User: My target is chorismate mutase from Burkholderiaceae: MPSPNEIHDNLDDRDRKLLADALGALLRERSCALQIASDVAAVKGERGPTVTDFGLPDILRLSRMLSQSEERVLDQSSSNFRADVPI

The starting binder is a nanobody: QVQLVESGGGLVQAGGSLRLSCAASGFTRPINVMYWYRQAPGKEREWVAAILIRINYAEYADSVKGRFTISRDNAKNTVYLQMNSLKPEDTAVYYCYVIQSSQYWGQGTQVTVSA

Backbone model:
Amino acid sequence: MPSPNEIHDNLDDRDRKLLADALGALLRERSCALQIASDVAAVKGERGPTVTDFGLPDILRLSRMLSQSEERVLDQSSSNFRADVPI
Amino acid sequence: QVQLVESGGGLVQAGGSLRLSCAASGFTRPINVMYWYRQAPGKEREWVAAILIRINYAEYADSVKGRFTISRDNAKNTVYLQMNSLKPEDTAVYYCYVIQSSQYWGQGTQVTVSA
């Protein structure tokens, strides 16, 4: 059984993209939650939560590791922009 | 159409400064996270910096920490990378990158730092 440090090296491209998208969604949700919690703390005159309390540095690190793994496939063609996000 | 457009690259002497821009358009939802990567000739693409735009929180690779600063202009939907105290080792093509439902890379802007 591979070590936990090697599990992302065994992911195919589709799964890697899905995980990267999921981490992006988590970053969005946790950023929003932190902003709300900070606003509530400010109204109460309390010290607000930190980015570490919401795991944001760890999520950012994992997200860039998945992007760096995709770099090894080396797609240097012109940017393929897509307008594919539904409202 | 979704677009990421980098600009601001060029030739500069060591110790100099440049400001890169990454302008985003065509996204149906606000971008929350934007990354800067760079790739020097013969090397793998490496992460440089990231910003969580909603809360204005930034992280930097150790090699650029203290010299590079990310900022945002939400009115222009643009993220900047201010690069100070540039070194020849910073020579690379710089890319902005967004992942939001799909992966989006800009086409890159060349930064060349001469000794």

How does it sit?

Model: It lies across a mostly helical surface. With each chain numbered sequentially, the binder's Val33 and Tyr35 in CDR1 and Leu52 and Tyr57 in CDR2 cover a hydrophobic patch formed by the target's Leu27, Val51, Leu56 and Leu60. CDR3 reaches the target's Lys17, Ala20, Asp21 and Ser67, while the binder's Glu59 and Arg45 form salt bridges with the target's Arg64 and Glu71.

All structures here, and all verdicts on whether binding strengthens, weakens or holds, are computed rather than measured. Each mutant is compared with the parent, the best design up to that point.

User: In the binder's CDR1, Val33 rests against the target's Leu27. What does Val33Thr do?

Model: Predicted affinity rises, and this mutant becomes the parent. Threonine keeps the Leu27 contact, and the binder's neighboring Asn32 gains a hydrogen bond to the target's Ser31. Threonine is shaped like valine but carries a hydroxyl, so it may preserve the fit while subtly adjusting the loop.

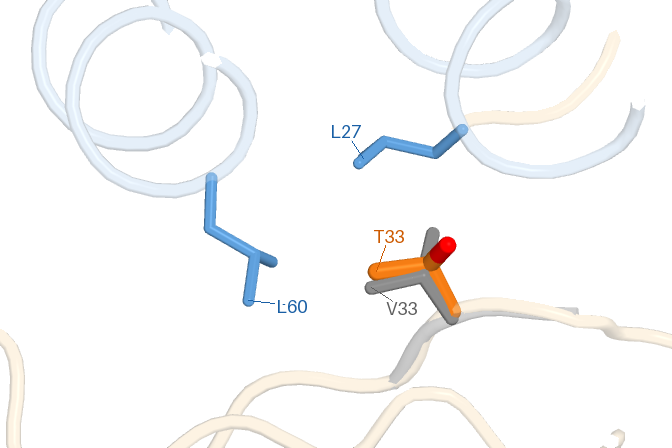
Val33Thr beside the target's Leu27 and Leu60, with the old side chain gray, the new one orange and target residues blue. Only one of the repeated predictions is pictured each time, with dashes for its possible hydrogen bonds; some don't hold up in repeat predictions, and the text doesn't count them.

User: Ile55 in CDR2 touches the target's Ser31, and Ile99 in CDR3 lies against its Ala20 and Asp21. What about Ile55Ser with Ile99Tyr?

Model: Predicted affinity falls sharply. Ser55 only grazes the target's Leu34 and Gln35. Tyr99 keeps the old contacts and hydrogen-bonds to Asp21, but the binder's Ser101 backbone switches from Asp21 to Lys17, and its Tyr35 loses a hydrogen bond to the target's Ser63. Lost packing at 55 or extra bulk at 99 could be responsible.

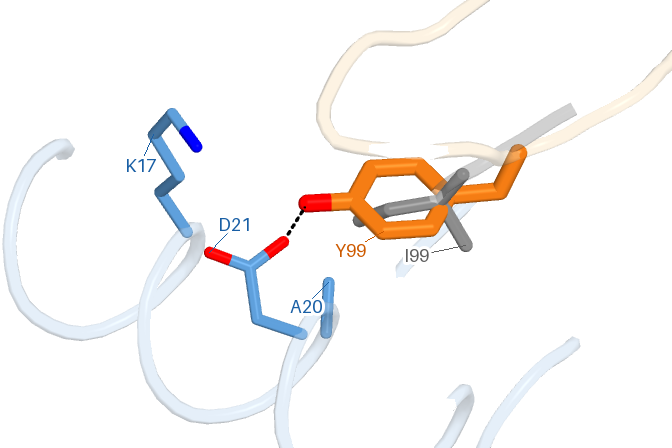
Ile99Tyr with the target's Lys17, Ala20 and Asp21.

User: Besides pairing with Arg64, CDR2's Glu59 contacts the target's Pro57 and Leu60. How does Glu59Leu fare?

Model: There is a large fall in predicted affinity, and the nanobody has no reliable modelled position. Leucine could offer hydrophobic contact but cannot pair with arginine, which suggests that the charge matters.

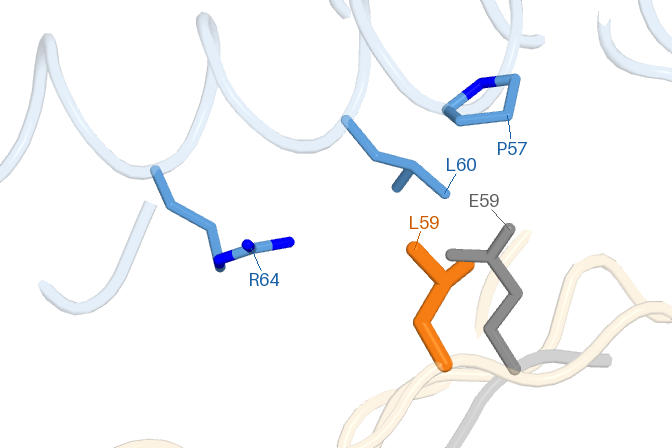
Glu59Leu with the target's Pro57, Leu60 and Arg64.

User: And Glu59Pro, replacing that same partner of Arg64?

Model: Predicted affinity again falls steeply, with no trustworthy binding arrangement. Proline may also distort the backbone, but losing the carboxylate is the simplest explanation covering both substitutions.

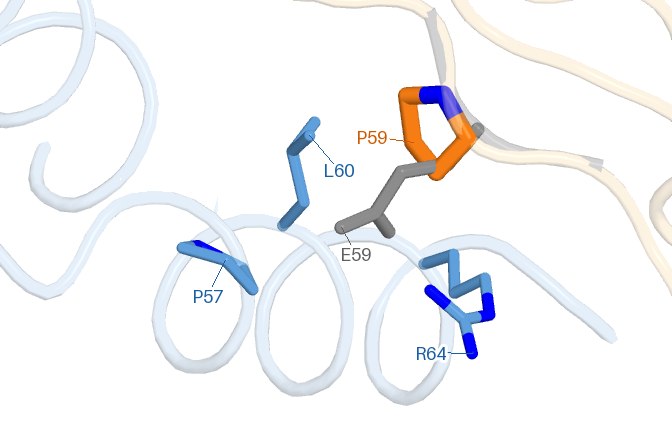
Glu59Pro near the target's Pro57, Leu60 and Arg64.

User: Arg54 in CDR2 runs along the target's Ser31, Cys32 and Gln35. What happens with Arg54His?

Model: The mutant's predicted affinity falls a long way. Histidine still meets Ser31 and Cys32 but loses Gln35, while the binder's Arg45 gains a backbone hydrogen bond with the target's Glu71. A short, mostly neutral ring may be a poor substitute for a long, flexible, positive side chain.

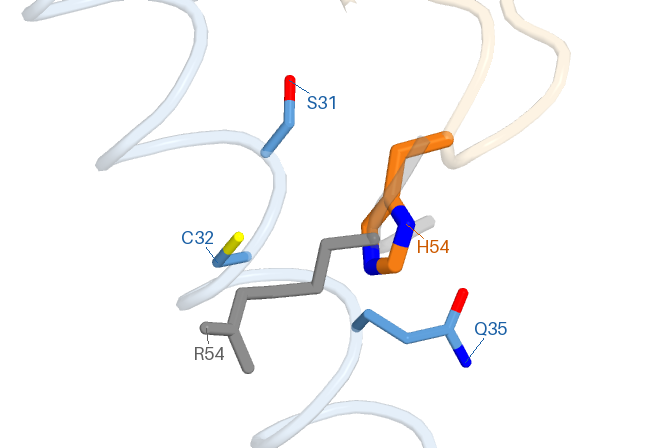
Arg54His with the target's Ser31, Cys32 and Gln35.

User: Ala50 in CDR2 just brushes the target's Leu60, and Ile99 sits on its Ala20 and Asp21. What comes of Ala50Ile with Ile99Arg?

Model: Together they bring a large fall in predicted affinity. Ile50 packs against Leu60, and Arg99 forms salt bridges with the target's Asp21 and Glu70, though it also approaches the positive Lys17. The binder's hydrogen bonds from Asn32 to Ser31 and Tyr35 to Ser63 disappear, as does Glu59's contact with Pro57. Either larger side chain might be disturbing the surrounding fit.

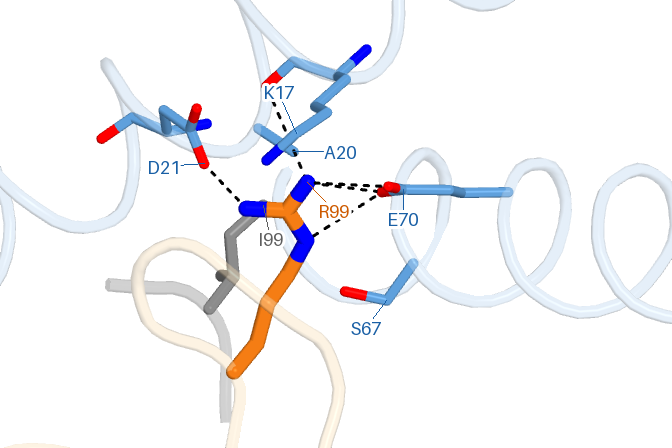
Ile99Arg among the target's Lys17, Ala20, Asp21, Ser67 and Glu70.

User: In CDR3, Ser101 bonds through its backbone to the target's Asp21, and Gln103 leans on its Lys17. What about Ser101Gly with Gln103Glu?

Model: This pair raises predicted affinity and joins Thr33 in the new parent. Gly101 keeps the backbone bond, while Glu103 retains Lys17 and adds a salt bridge to the target's Arg16. The binder's framework Tyr37 also comes against the target's Ser67. An acid beside two basic residues is a plausible reason, although glycine's flexibility may contribute.

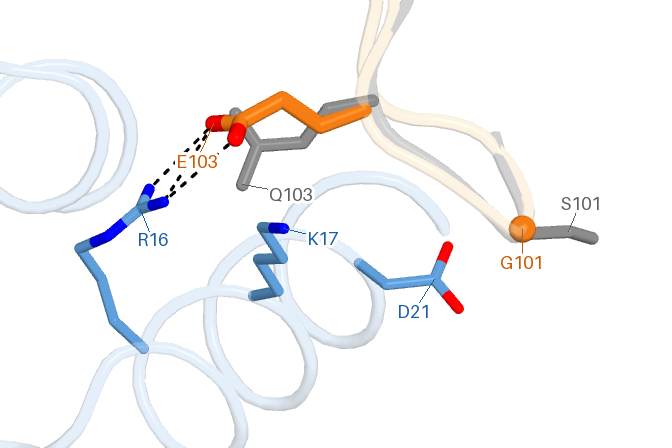
Ser101Gly and Gln103Glu with the target's Arg16, Lys17 and Asp21.

User: With Glu59 bridging to the target's Arg64 and Gly101 bonded to its Asp21, what do Glu59Leu and Gly101Glu do together?

Model: Predicted affinity falls heavily, and no dependable complex emerges. Glu59Leu did the same alone in the earlier parent, so this says little about Gly101Glu.

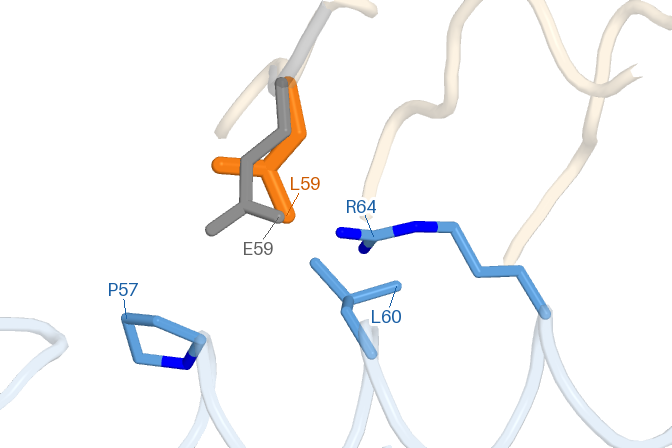
Glu59Leu beside the target's Pro57, Leu60 and Arg64.

User: In CDR2, Leu52 contacts the target's Leu27, Leu56 and Leu60, and Tyr57 covers its Val51 and Leu60. How about Leu52Gln with Tyr57Arg?

Model: The result is a steep fall in predicted affinity, leaving the nanobody's placement uncertain. Putting an amide and a charge against hydrophobic side chains is probably costly, though the two effects cannot be separated.

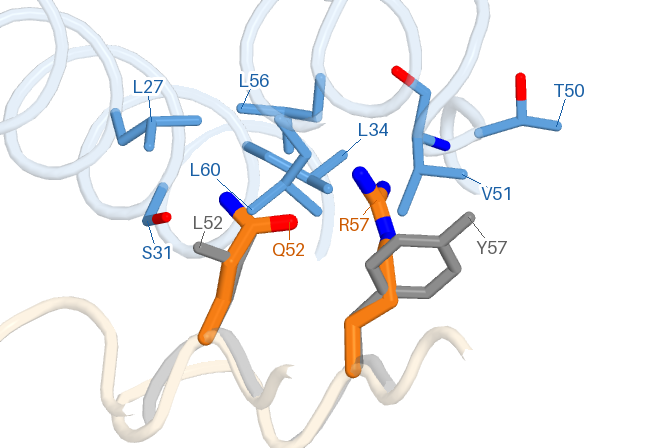
Leu52Gln and Tyr57Arg near the target's Leu27, Val51, Leu56 and Leu60.

User: In this parent, Arg54 touches the target's Ser31 and Cys32 and hydrogen-bonds to its Gln35. What does Arg54Lys change?

Model: Predicted affinity holds about level, and the parent keeps arginine. Lysine retains Ser31 and Cys32, loses Gln35 and sits near the target's like-charged Arg28. Elsewhere, the binder's Glu44 pairs with the target's Arg72. Since lysine and histidine both lose Gln35, length, flexibility or charge more likely explains their different outcomes.

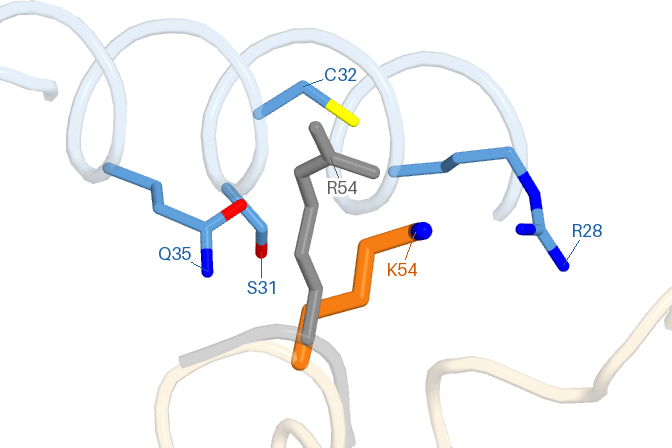
Arg54Lys with the target's Arg28, Ser31, Cys32 and Gln35.

User: In CDR1, Asn32 lies against the target's Arg28 and bonds to its Ser31, while Tyr35 covers Leu60 and bonds to Ser63. What follows from Asn32Asp with Tyr35Arg?

Model: Predicted affinity falls substantially. Asp32 gains a salt bridge with Arg28 but loses Ser31, and Arg35 keeps Ser63 but leaves Leu60. The binder's Pro30, Thr33 and Tyr37 lose their contacts with the target's Arg28, Leu27 and Ser67, respectively. A charge beside the leucine patch may be unwelcome, but either substitution could be unsettling the loop.

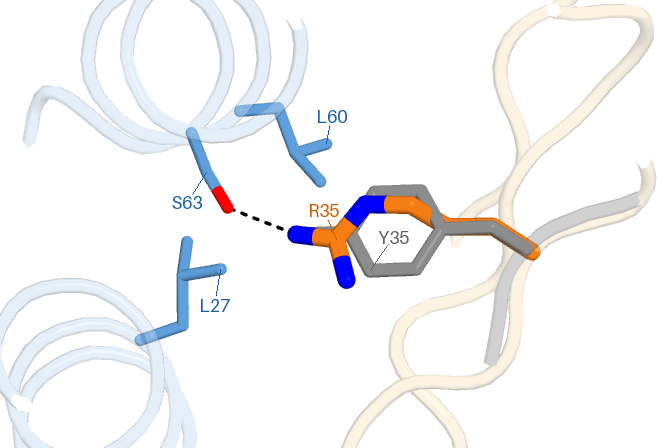
Tyr35Arg with the target's Leu27, Leu60 and Ser63.

User: Asn32 meets the target's Arg28 and Ser31, and Thr33 meets its Leu27. What if they become Asn32Leu and Thr33Ile?

Model: Here predicted affinity falls markedly. Leu32 contacts the target's Gly24, Leu27 and Arg28, and Ile33 reaches Leu27 and Leu60, but the nanobody shifts. It gains packing elsewhere while losing the Ser31 hydrogen bond, Pro30's backbone bond to Arg28, and the contacts of Tyr37 and Ile55. The added hydrophobic bulk seems to change how the binder sits rather than fill a gap.

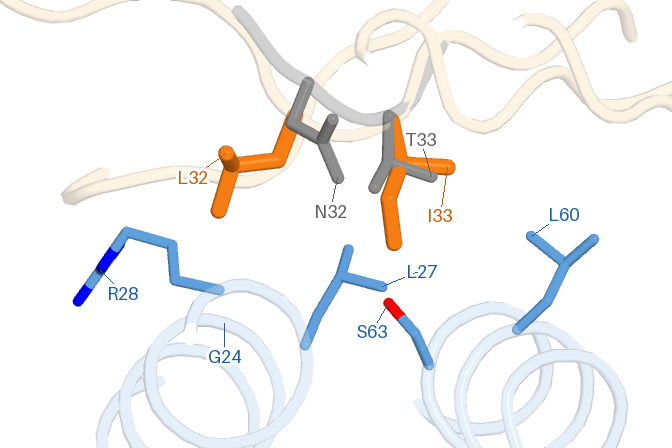
Asn32Leu and Thr33Ile with the target's Gly24, Leu27, Arg28, Leu60 and Ser63.

User: Tyr97 in CDR3 both presses against and hydrogen-bonds to the target's Ser67. What is the effect of Tyr97Thr?

Model: Predicted affinity falls. Threonine makes no lasting contact with the target, and the binder's Glu103 bonds to Ser67 while giving up its packing on Lys17. Threonine has a hydroxyl too, but apparently lacks the reach that tyrosine's ring provides.

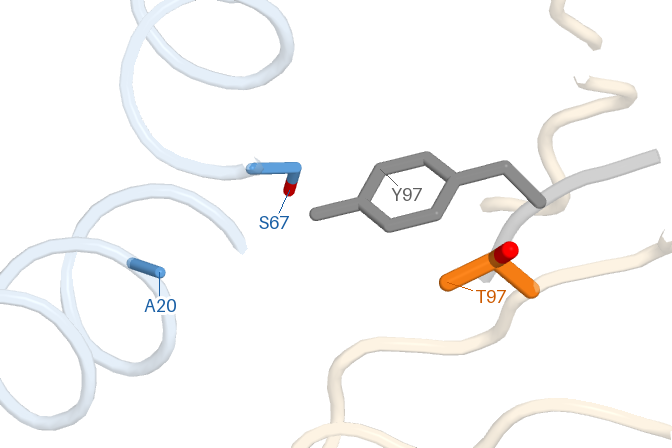
Tyr97Thr with the target's Ala20 and Ser67.

User: Leu52 nestles among the target's Leu27, Leu56 and Leu60. How does Leu52Phe do?

Model: It causes a severe fall in predicted affinity, with no convincing docked structure. Phenylalanine is hydrophobic too, so the likely problem is a larger, rigid ring in a space that fits leucine. With the earlier Leu52Gln mutant, this suggests that both shape and nonpolar character matter.

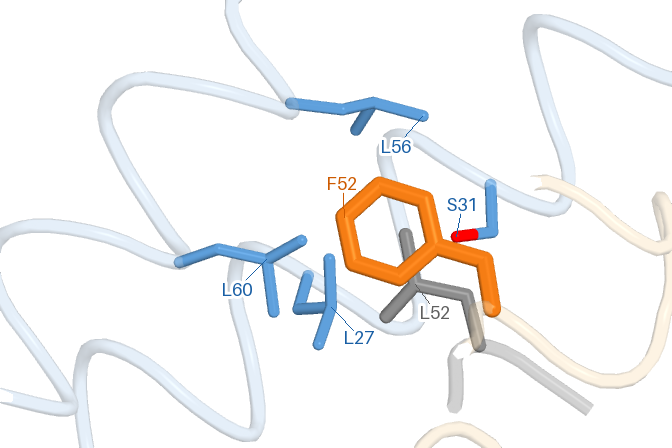
Leu52Phe with the target's Leu27, Ser31, Leu56 and Leu60.

User: Pro30 in CDR1 makes a backbone hydrogen bond to the target's Arg28. What about Pro30Trp?

Model: Predicted affinity is essentially unchanged, so the parent stays. Tryptophan only skims Arg28, and the backbone bond is gone. The position seems peripheral enough to accommodate a large ring without benefiting from it.

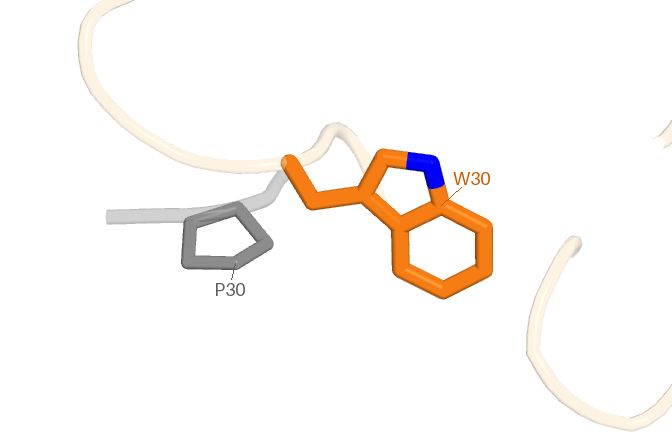
Pro30Trp, with no target residue close enough to be drawn.

User: Tyr35 engages the target's Leu60 and Ser63, and Ile55 touches its Ser31. How does Tyr35Asn with Ile55Leu compare?

Model: The pair leaves predicted affinity about where it was and is not carried forward. Asn35 has no persistent target contact, while Leu55 extends over Ser31, Leu34 and Gln35. Either Tyr35 contributes less than its contacts suggest, or leucine's broader packing offsets the loss.

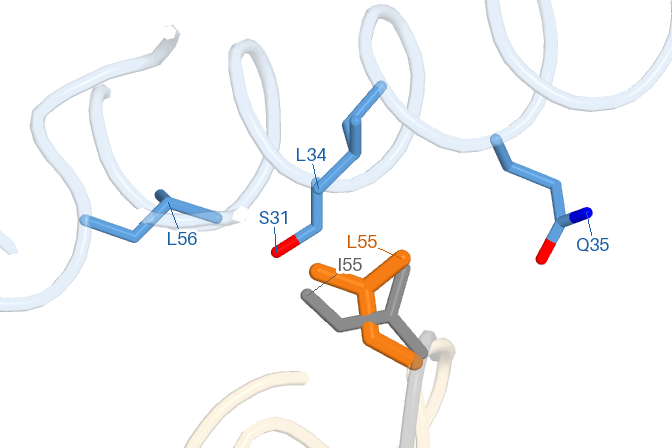
Ile55Leu with the target's Ser31, Leu34, Gln35 and Leu56.

User: Tyr97 contacts the target's Ser67, and Gly101's backbone bonds to its Asp21. What do Tyr97Thr and Gly101Tyr give?

Model: Predicted affinity falls, as with Tyr97Thr alone. Thr97 again loses Ser67, while Tyr101 keeps the backbone bond. The binder's Gln100 gains packing against the target's Arg28, but Pro30 and Tyr37 lose their contacts. The change at 97 is probably enough to explain the fall, and tyrosine at 101 does not rescue it.

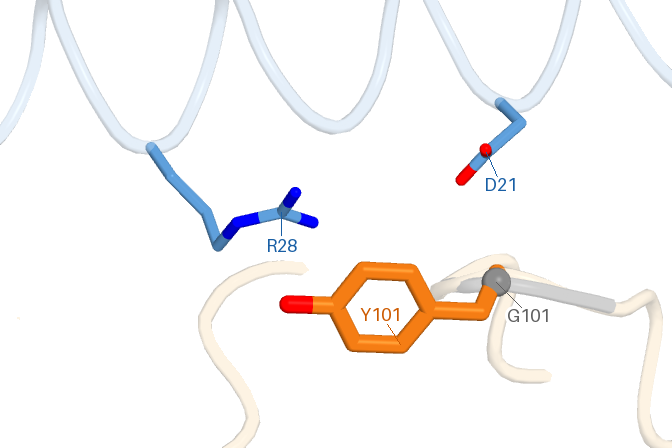
Gly101Tyr with the target's Asp21 and Arg28.

User: Which design comes out best overall?

Model: The one carrying Val33Thr, Ser101Gly and Gln103Glu. Its interface is confidently modelled, and its predicted affinity is far above the starting design's.

Its sequence is: QVQLVESGGGLVQAGGSLRLSCAASGFTRPINTMYWYRQAPGKEREWVAAILIRINYAEYADSVKGRFTISRDNAKNTVYLQMNSLKPEDTAVYYCYVIQGSEYWGQGTQVTVSA

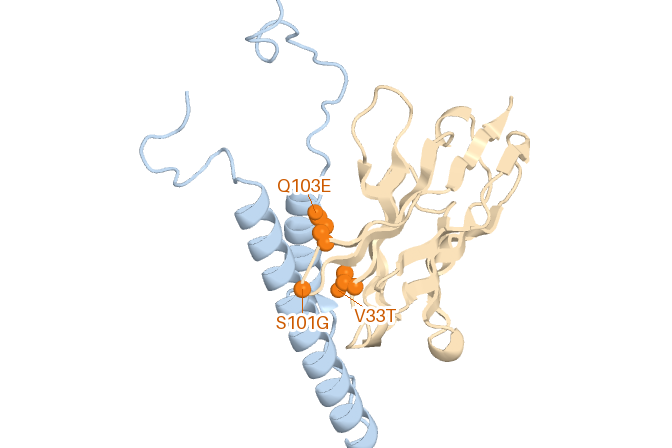
The whole final complex, with the target pale blue, the binder pale orange and the side chains that differ from the start as orange spheres.

User: What does this target want from a binder?

Model: The predictions favor a closely fitted hydrophobic center with polar partners around it. On the binder, that means leucine at 52 against the target's Leu27, Leu56 and Leu60, threonine at 33 beside Leu27, and an acid at 59 facing Arg64. They also favor a long, positive side chain at 54 along the target's Ser31 and Cys32, and tyrosine at 97 reaching Ser67.

Glu103 near the target's Arg16 and Lys17 is favored together with Gly101. Asn32, Tyr57 and Ile99 look worth keeping, although they were only changed in pairs. Position 30 appears tolerant, as may be 101, where serine, glycine and tyrosine can all make the backbone bond.

The predictions argue against removing the acid at 59, putting phenylalanine at 52 or histidine at 54, shortening 97, and crowding or charging the hydrophobic center. Even a new salt bridge or extra packing can accompany lower predicted affinity when neighboring contacts are lost.